Client: Which surface does this 67-residue minibinder cover? Its target is NADPH-dependent 7-cyano-7-deazaguanine reductase from Acidithiobacillus ferrooxidans.

Target sequence: MPSQPSRELERFSNPHPERDYVVHMDLPEFTCLCPLTGQPDFAHFMLDFIPDQHNVELKSLKLYLWSFRDEGAFHEAMTNRIADDLIGLINPRYLRLLGRWYVRGGITTDVLIEHRQPGWQNPDILGQLPTVRWAQHQPGH

Starting binder: GEYYFEEDGYYYYYRLRKFKDENGNEYYRLVFIFYDMEDDYVFVVVVYVDAEDYDPDFFFRLFYYFR

The predicted pose of the binder on its target:
Amino acid sequence: MPSQPSRELERFSNPHPERDYVVHMDLPEFTCLCPLTGQPDFAHFMLDFIPDQHNVELKSLKLYLWSFRDEGAFHEAMTNRIADDLIGLINPRYLRLLGRWYVRGGITTDVLIEHRQPGWQNPDILGQLPTVRWAQHQPGH
Amino acid sequence: GEYYFEEDGYYYYYRLRKFKDENGNEYYRLVFIFYDMEDDYVFVVVVYVDAEDYDPDFFFRLFYYFR
């Protein structure tokens, strides 16, 4: 039987809390509803984090993201909610969530959220993060 | 190297490569791909770690816990 959507995020212990490393997840198939029209909205999320004591469990994350497909929410509200839920779950040293929203009418919206634990710094490992590229217009014909 | 296998409705793939950034710092990039055949869904997890902090136990512990 296929898995069912669920708002329950799960975590597991970081096996290497003694060092910083970046976990990057590409989450290309997010959907929810436009709160004004009820039409589907689509997003590509890119998640980067440096775990402290916990990591997010992958299947729970998938089911969590699927649980929003029938919910109406503005792009920035949804992106902030997902970031807040992840931060609350795993309290990472660093988190960056980019929501790249595909919208009708030729407008794309990128929402970028960044979080750091107070006092944590590691500029060398932050240099390893993928470069953020903002949505671009297609070239004219 | 590359490695893959199938277990409990999942297909697993991983790749490890060493890279140097524009400032000459060396790091390892680990790519894990998990395919859930029942739900037809792909997880892609990429891990970056400074080369000085990498060892084989680092890789296998992360792979075990992400499964």
């Amino acid at each position: 039987m296929p898995s069912q959507p669920s708002r329950e995020l799960e975590r597991f212990s970081n096996p290497h809390p003694e060092r910083d490393y970046v976990v990057h997840m590409d989450l290309p198939e997010f959907t929810c509803l436009c709160p004004l029209t009820g039409q589907p909205d689509f997003a590509h999320f890119m998640l980067d984090f440096i775990p402290d004591q916990h990591n997010v469990e992958l299947k729970s994350l998938k089911l969590y993201l699927w649980s929003f497909r029938d919910e109406g929410a503005f792009h920035e509200a949804m992106t902030n909610r997902i970031a807040d839920d992840l931060i609350g779950l795993i309290n990472p040293r660093y988190l960056r969530l980019l929501g790249r929203w595909y919208v009708r009418g030729g407008i794309t919206t990128d929402v970028l959220i960044e979080h750091r634990q107070p006092g944590w710094q590691n500029p060398d490992i932050l240099g390893q993060l993928p470069t953020v590229r903002w949505a671009q217009h297609q070239p004219g014909h | 190297g590359e490695y893959y296998f199938e277990e409990d409705g999942y297909y697993y793939y991983y790749r490890l490569r060493k890279f140097k950034d524009e400032n000459g710092n060396e790091y390892y990039r680990l790519v894990f791909i998990f395919y859930d055949m029942e739900d037809d869904y792909v997880f892609v997890v990429v891990v970056y770690v400074d080369a000085e902090d990498y060892d084989p136990d680092f890789f296998f512990r992360l792979f075990y816990y992400f499964r």

Consultant: It covers an exposed strand, the preceding loop and a neighbouring helix. The binder's fourth strand pairs with target Val22 and His24, its helix lies against target Phe12, Pro15 and Tyr21, and its sheet meets target Leu58, Lys59 and Lys62. These structures and every binding effect are computed, not measured.

Client: Briefly: Y41S/V44I/V45Y and binding?

Consultant: Predicted to impair it severely. In the parent, meaning the best design so far, Tyr41 rests on target Lys62 and Trp66, Val45 meets target Met25 and Leu58, and Val44 only grazes the surface. The mutant has no reliable placement, so the cause is unclear.

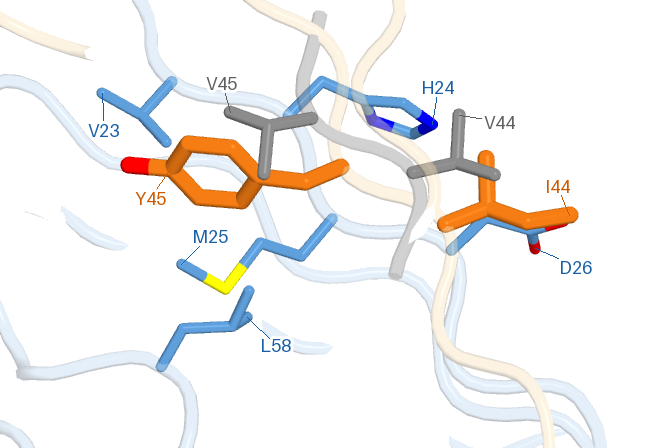
V45Y and V44I near target Met25 and Leu58, with old side chains gray, new ones orange and target residues blue. Throughout, dashed lines are the polar contacts of just the one model drawn; the discussion ignores those that don't recur across predictions.

Client: Before I order V44Y/Y65W, does it hurt binding?

Consultant: Yes, predicted binding suffers. The parent's Tyr65 lies against target Phe12 and Pro15. Both edits add bulk, but without a trustworthy model of the complex, crowding is only a guess.

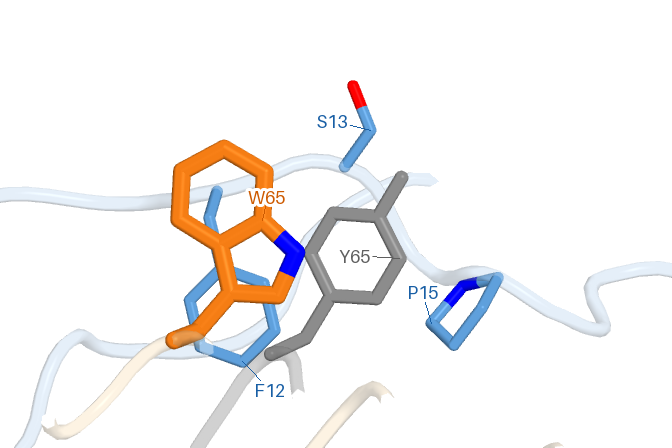
Y65W beside target Phe12 and Pro15.

Client: What would you expect Y65A to do?

Consultant: Probably strengthen binding. Alanine on the binder's helix still touches target Phe12 and Pro15, suggesting the ring is unnecessary. Although binder Asp36 loses its salt bridge to target Lys62, this becomes the parent.

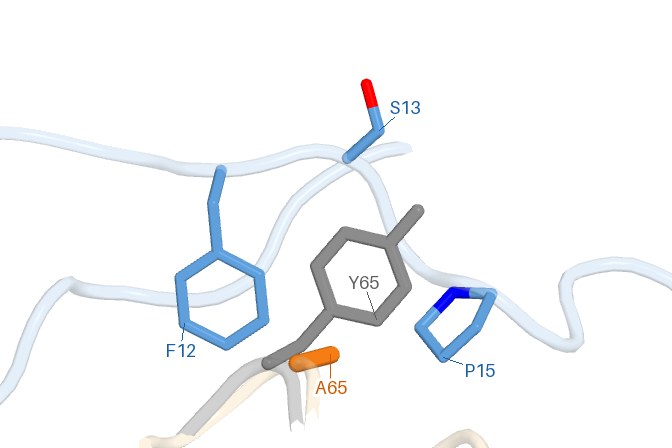
Y65A beside target Phe12 and Pro15.

Client: Y41E/V46L/V49Q and binding?

Consultant: Much weaker, by prediction. These fourth-strand positions originally meet target Lys62, His24 and Tyr21, respectively. The mutant cannot be placed confidently, and no single edit can be blamed.

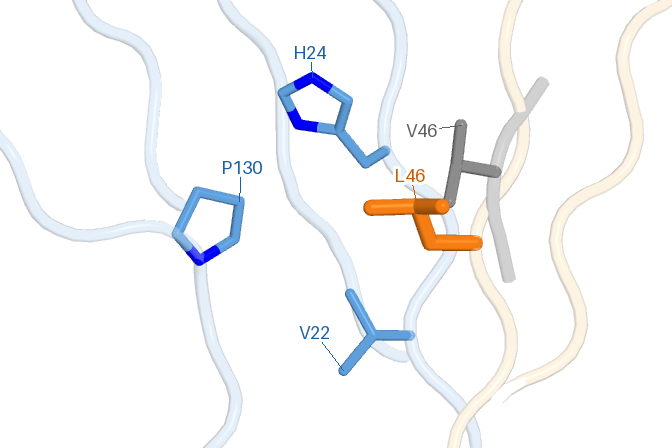
V46L near target Val22 and His24.

Client: Does V49Y alone hurt binding?

Consultant: Yes, predicted binding suffers badly. Binder Val49 sits against target Tyr21, and no convincing arrangement emerges with tyrosine. The space may be too tight for a ring.

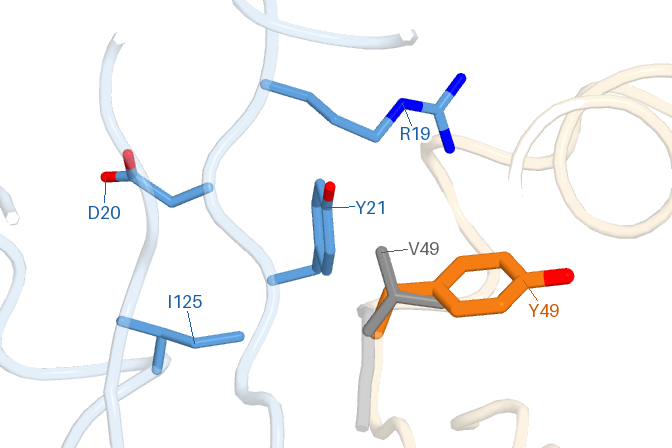
V49Y near target Arg19 and Tyr21.

Client: What should I expect from F43M/R61Q/A65Y?

Consultant: Probably far weaker binding. It replaces the ring covering target Leu58, Lys59 and Lys62, removes the arginine bonded to target Pro15's backbone, and reverses the helpful alanine edit. The new contacts are uncertain.

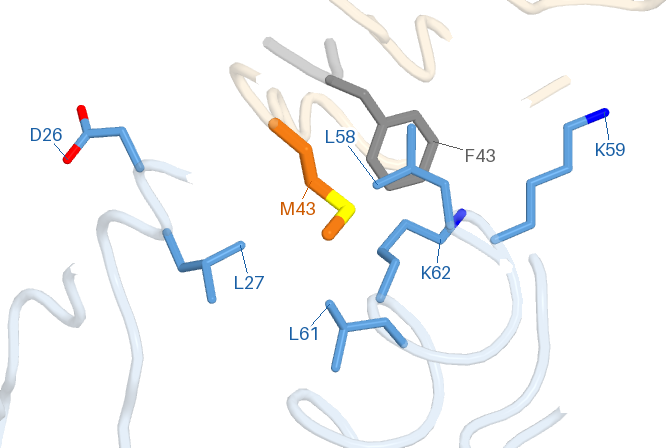
F43M near target Leu58, Lys59 and Lys62.

Client: Briefly: D21Y/R61Y?

Consultant: A large predicted loss. The parent's Asp21 only brushes target Gln128, while its Arg61 engages target Pro15 and His16. Neither tyrosine can be located reliably, leaving the loss unexplained.

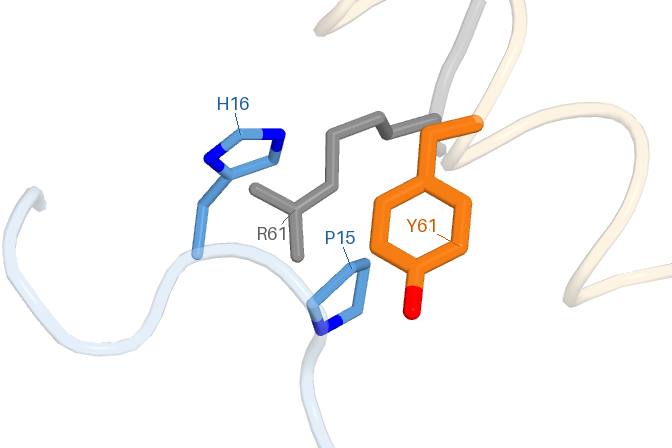
R61Y beside target Pro15 and His16.

Client: Would Y27H/V46Y/R61L cost me binding?

Consultant: Yes, a great deal is expected to go. The old side chains touch target Gln128, His24 and His16, respectively. Three separate patches change together, with no dependable structure to distinguish their effects.

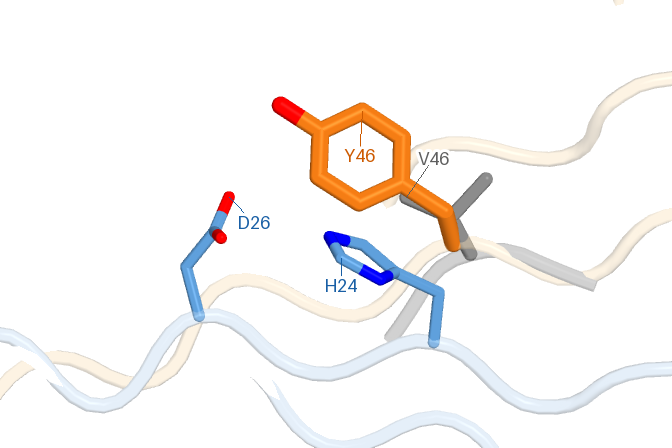
V46Y near target His24 and Asp26.

Client: What might Y27W/V46E/F66Y do, if anything?

Consultant: Probably strengthen binding, so it becomes the parent. Binder Trp27 reaches beyond target Gln128 to Asp124 and Ile125. Binder Glu46 keeps the backbone pairing with target His24, and binder Tyr66 gives up target Val23 but hydrogen-bonds to Asn55. Any of the three could contribute.

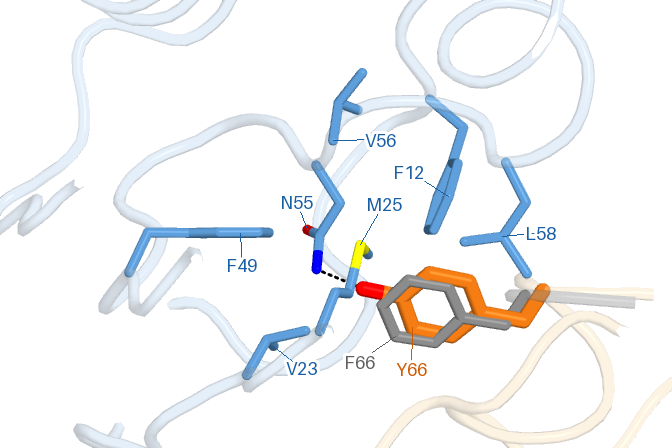
F66Y among target Phe12, Val23, Asn55 and Leu58.

Client: L62W and binding?

Consultant: Predicted to impair it greatly. Leucine on the binder's helix touches target Pro15 and Tyr21. Tryptophan trades Tyr21 for target Phe12, Val23 and Asn55, while binder Phe58, Arg61 and Ala65 lose contacts. Its bulk may unseat the helix.

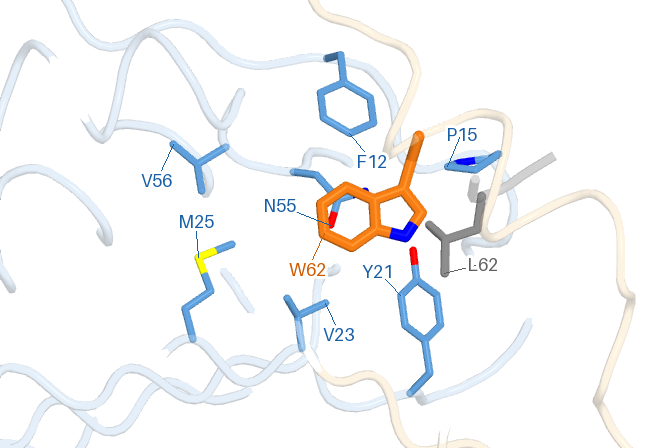
L62W among target Phe12, Pro15, Tyr21 and Val23.

Client: Before E46D/F60L/Y66F goes on the order sheet, does it hurt?

Consultant: Yes, modelled binding drops. Binder Asp46 preserves the strand pairing, and position 60 has no lasting contact either way. Binder Phe66 lacks the hydroxyl for bonding to target Asn55, a plausible but unisolated cause.

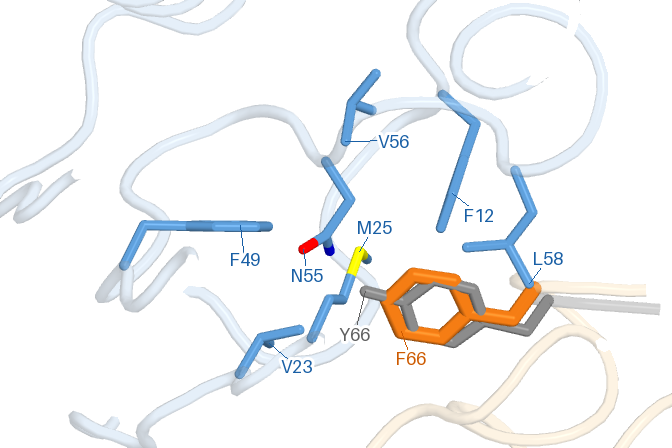
Y66F near target Phe12, Asn55 and Leu58.

Client: How would you expect V49I/R61D to affect binding?

Consultant: Probably improve it, and both edits carry forward. Binder Ile49 keeps target Tyr21 and adds Arg19. Binder Asp61 hydrogen-bonds to target His16, where arginine bonded to Pro15's backbone, and binder Asp55 gains a salt bridge to target Arg19. Together they may fit this loop better.

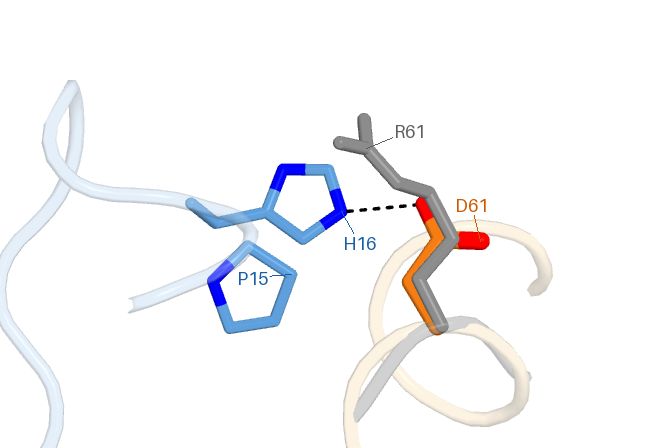
R61D beside target Pro15 and His16.

Client: Briefly: W27Y/Y66F?

Consultant: Weaker predicted binding. The smaller ring at binder position 27 loses target Asp124 and Ile125, and phenylalanine forfeits the hydrogen bond to target Asn55. Either loss could matter.

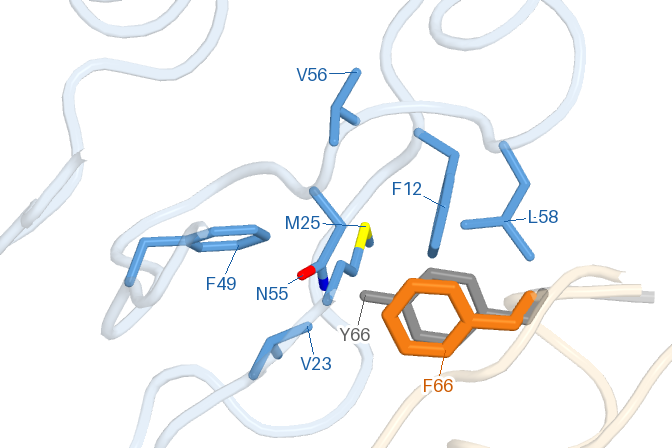
Y66F near target Val23, Asn55 and Leu58.

Client: Does D36I/Y48I/D53Y hurt binding?

Consultant: No, it is predicted to be essentially neutral, and the parent stays. Binder position 36 loses its salt bridge to target Lys59, but positions 48 and 53 keep their backbone bonds to target Val22 and Arg19. Such bonds need no particular side chain, which may explain the tolerance.

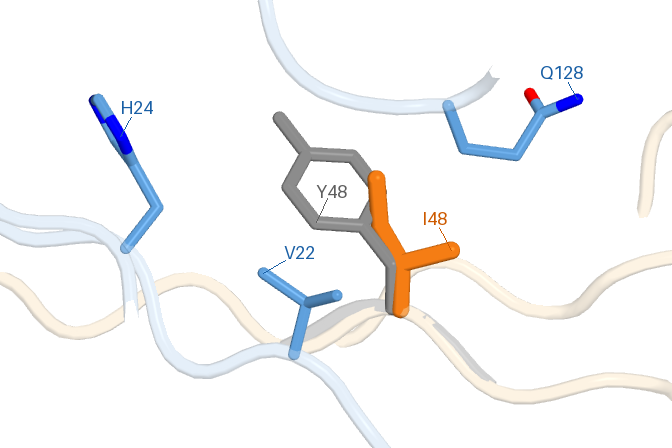
Y48I near target Val22 and Gln128.

Client: What do you expect of E46W/F58N?

Consultant: Probably much weaker binding. The parent's Glu46 lies against target His24, and its Phe58 spans target His16, Arg19 and Tyr21. Asparagine may cover that patch poorly, though the mutant's position is too uncertain to tell.

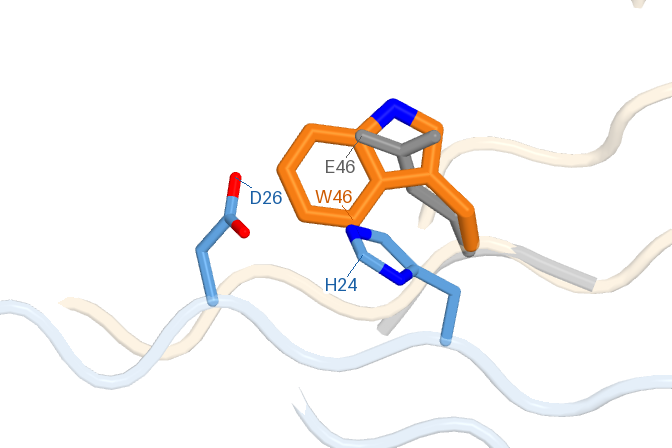
E46W near target His24 and Asp26.

Client: L62M and binding?

Consultant: No appreciable predicted effect, so leucine stays. Methionine touches the same target residues, Pro15 and Tyr21, as might be expected of a flexible, nonpolar side chain of similar size.

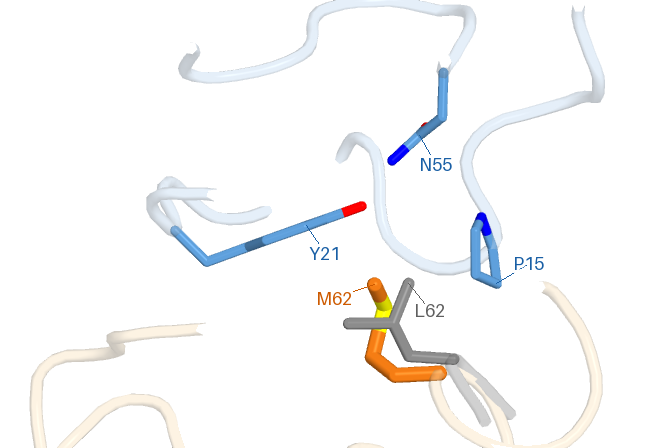
L62M beside target Pro15 and Tyr21.

Client: Before I order Y48Q/D61Y/A65L, does binding suffer?

Consultant: Yes, heavily, in the prediction. Binder Gln48 gains a hydrogen bond to target Gln128, but binder Tyr61 loses target His16, and salt bridges to target Lys59 disappear. Binder Leu65 adds bulk without new partners. The edits' separate effects are unknown.

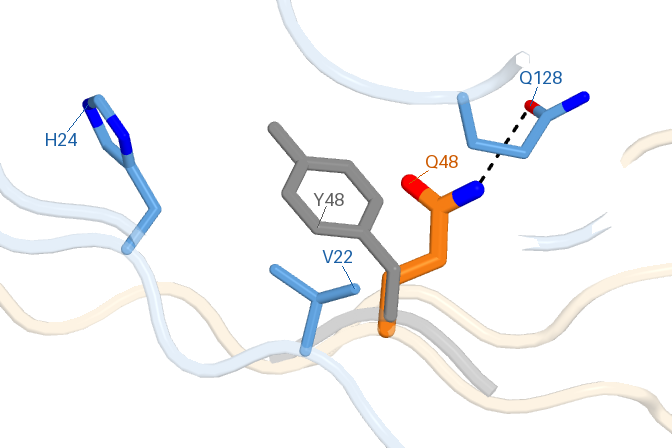
Y48Q near target Val22 and Gln128.

Client: What would V31T/D50K do to binding strength?

Consultant: Probably raise it slightly, making this the parent. Binder position 31 has no steady contact before or after. Binder Lys50, unlike the aspartate, forms a salt bridge with target Asp124. Charge pairing is a plausible reason, though the edits come together.

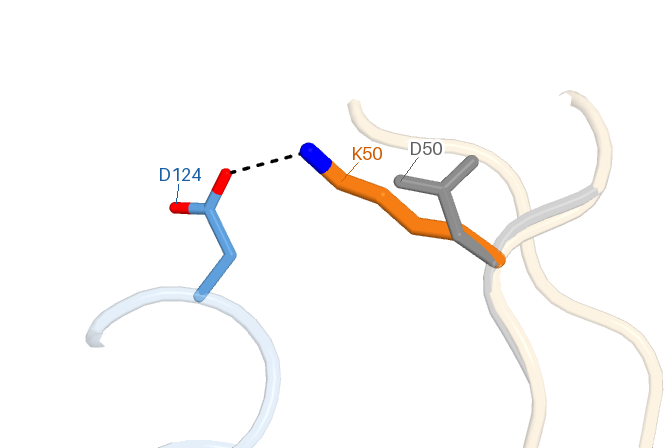
D50K beside target Asp124.

Client: Briefly: Y41D/Y66I?

Consultant: Predicted to impair binding. Binder Asp41 gains a salt bridge to target Lys62, and binder Ile66 still touches target Phe12 and Leu58. Packing against target Pro130 and Asp124 slips, however, and losing two rings may outweigh the new charge pair.

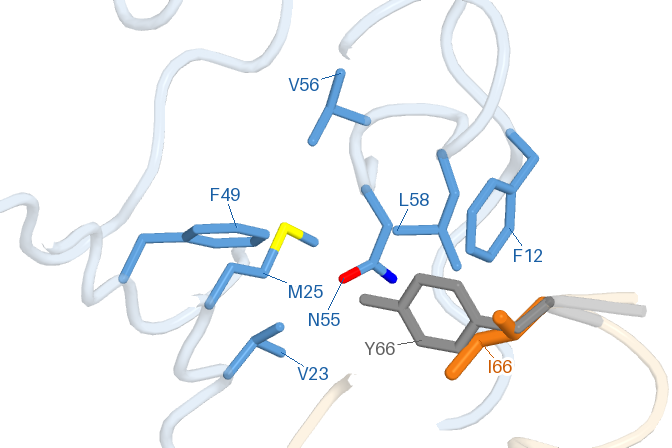
Y66I among target Phe12, Asn55 and Leu58.

Client: Which design comes out best overall?

Consultant: The one carrying Y27W/V31T/V46E/V49I/D50K/R61D/Y65A/F66Y. It is predicted to bind far better than the start, with a confidently modelled interface.

Final binder: GEYYFEEDGYYYYYRLRKFKDENGNEWYRLTFIFYDMEDDYVFVVEVYIKAEDYDPDFFFDLFYAYR

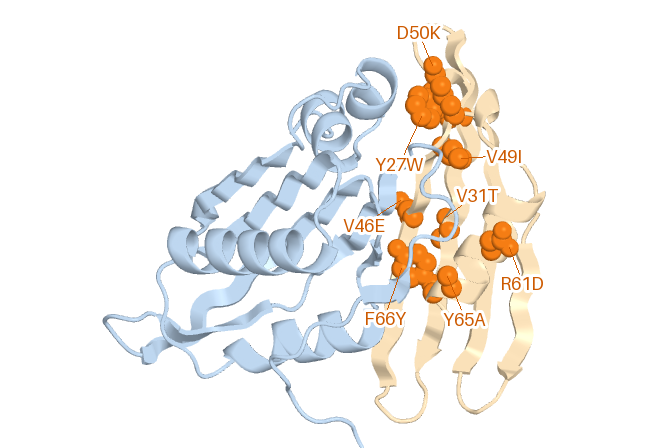
The final complex, with the target pale blue, the binder pale orange and side chains that differ from the start as orange spheres.

Client: So what does this target want from a binder?

Consultant: The predictions favor a strand pairing with target His24 and Val22 through the backbone of binder positions 46 and 48. Nonpolar side chains surround that pairing: binder Phe34, Phe43 and Val45 on target Leu58, and binder Val47, Ile49 and Phe58 on target Tyr21.

On the binder's helix, they favor leucine or methionine at 62, alanine at 65 and tyrosine at 66. That tyrosine's bond to target Asn55 is absent from the final model, so its role is uncertain.

Around the rim, they favor binder Trp27 against target Ile125, binder Asp61 beside target His16, and binder Lys50 opposite target Asp124. Like the tyrosine, each of these succeeds only in company with other edits.

The clearest things to avoid are tyrosine at binder position 49 and tryptophan at 62, each predicted to be very damaging alone. Large side chains at 65 also look unfavorable, and replacing the binder's rings at 41, 43 or 58 deserves caution, since every combination that does so is predicted to bind worse.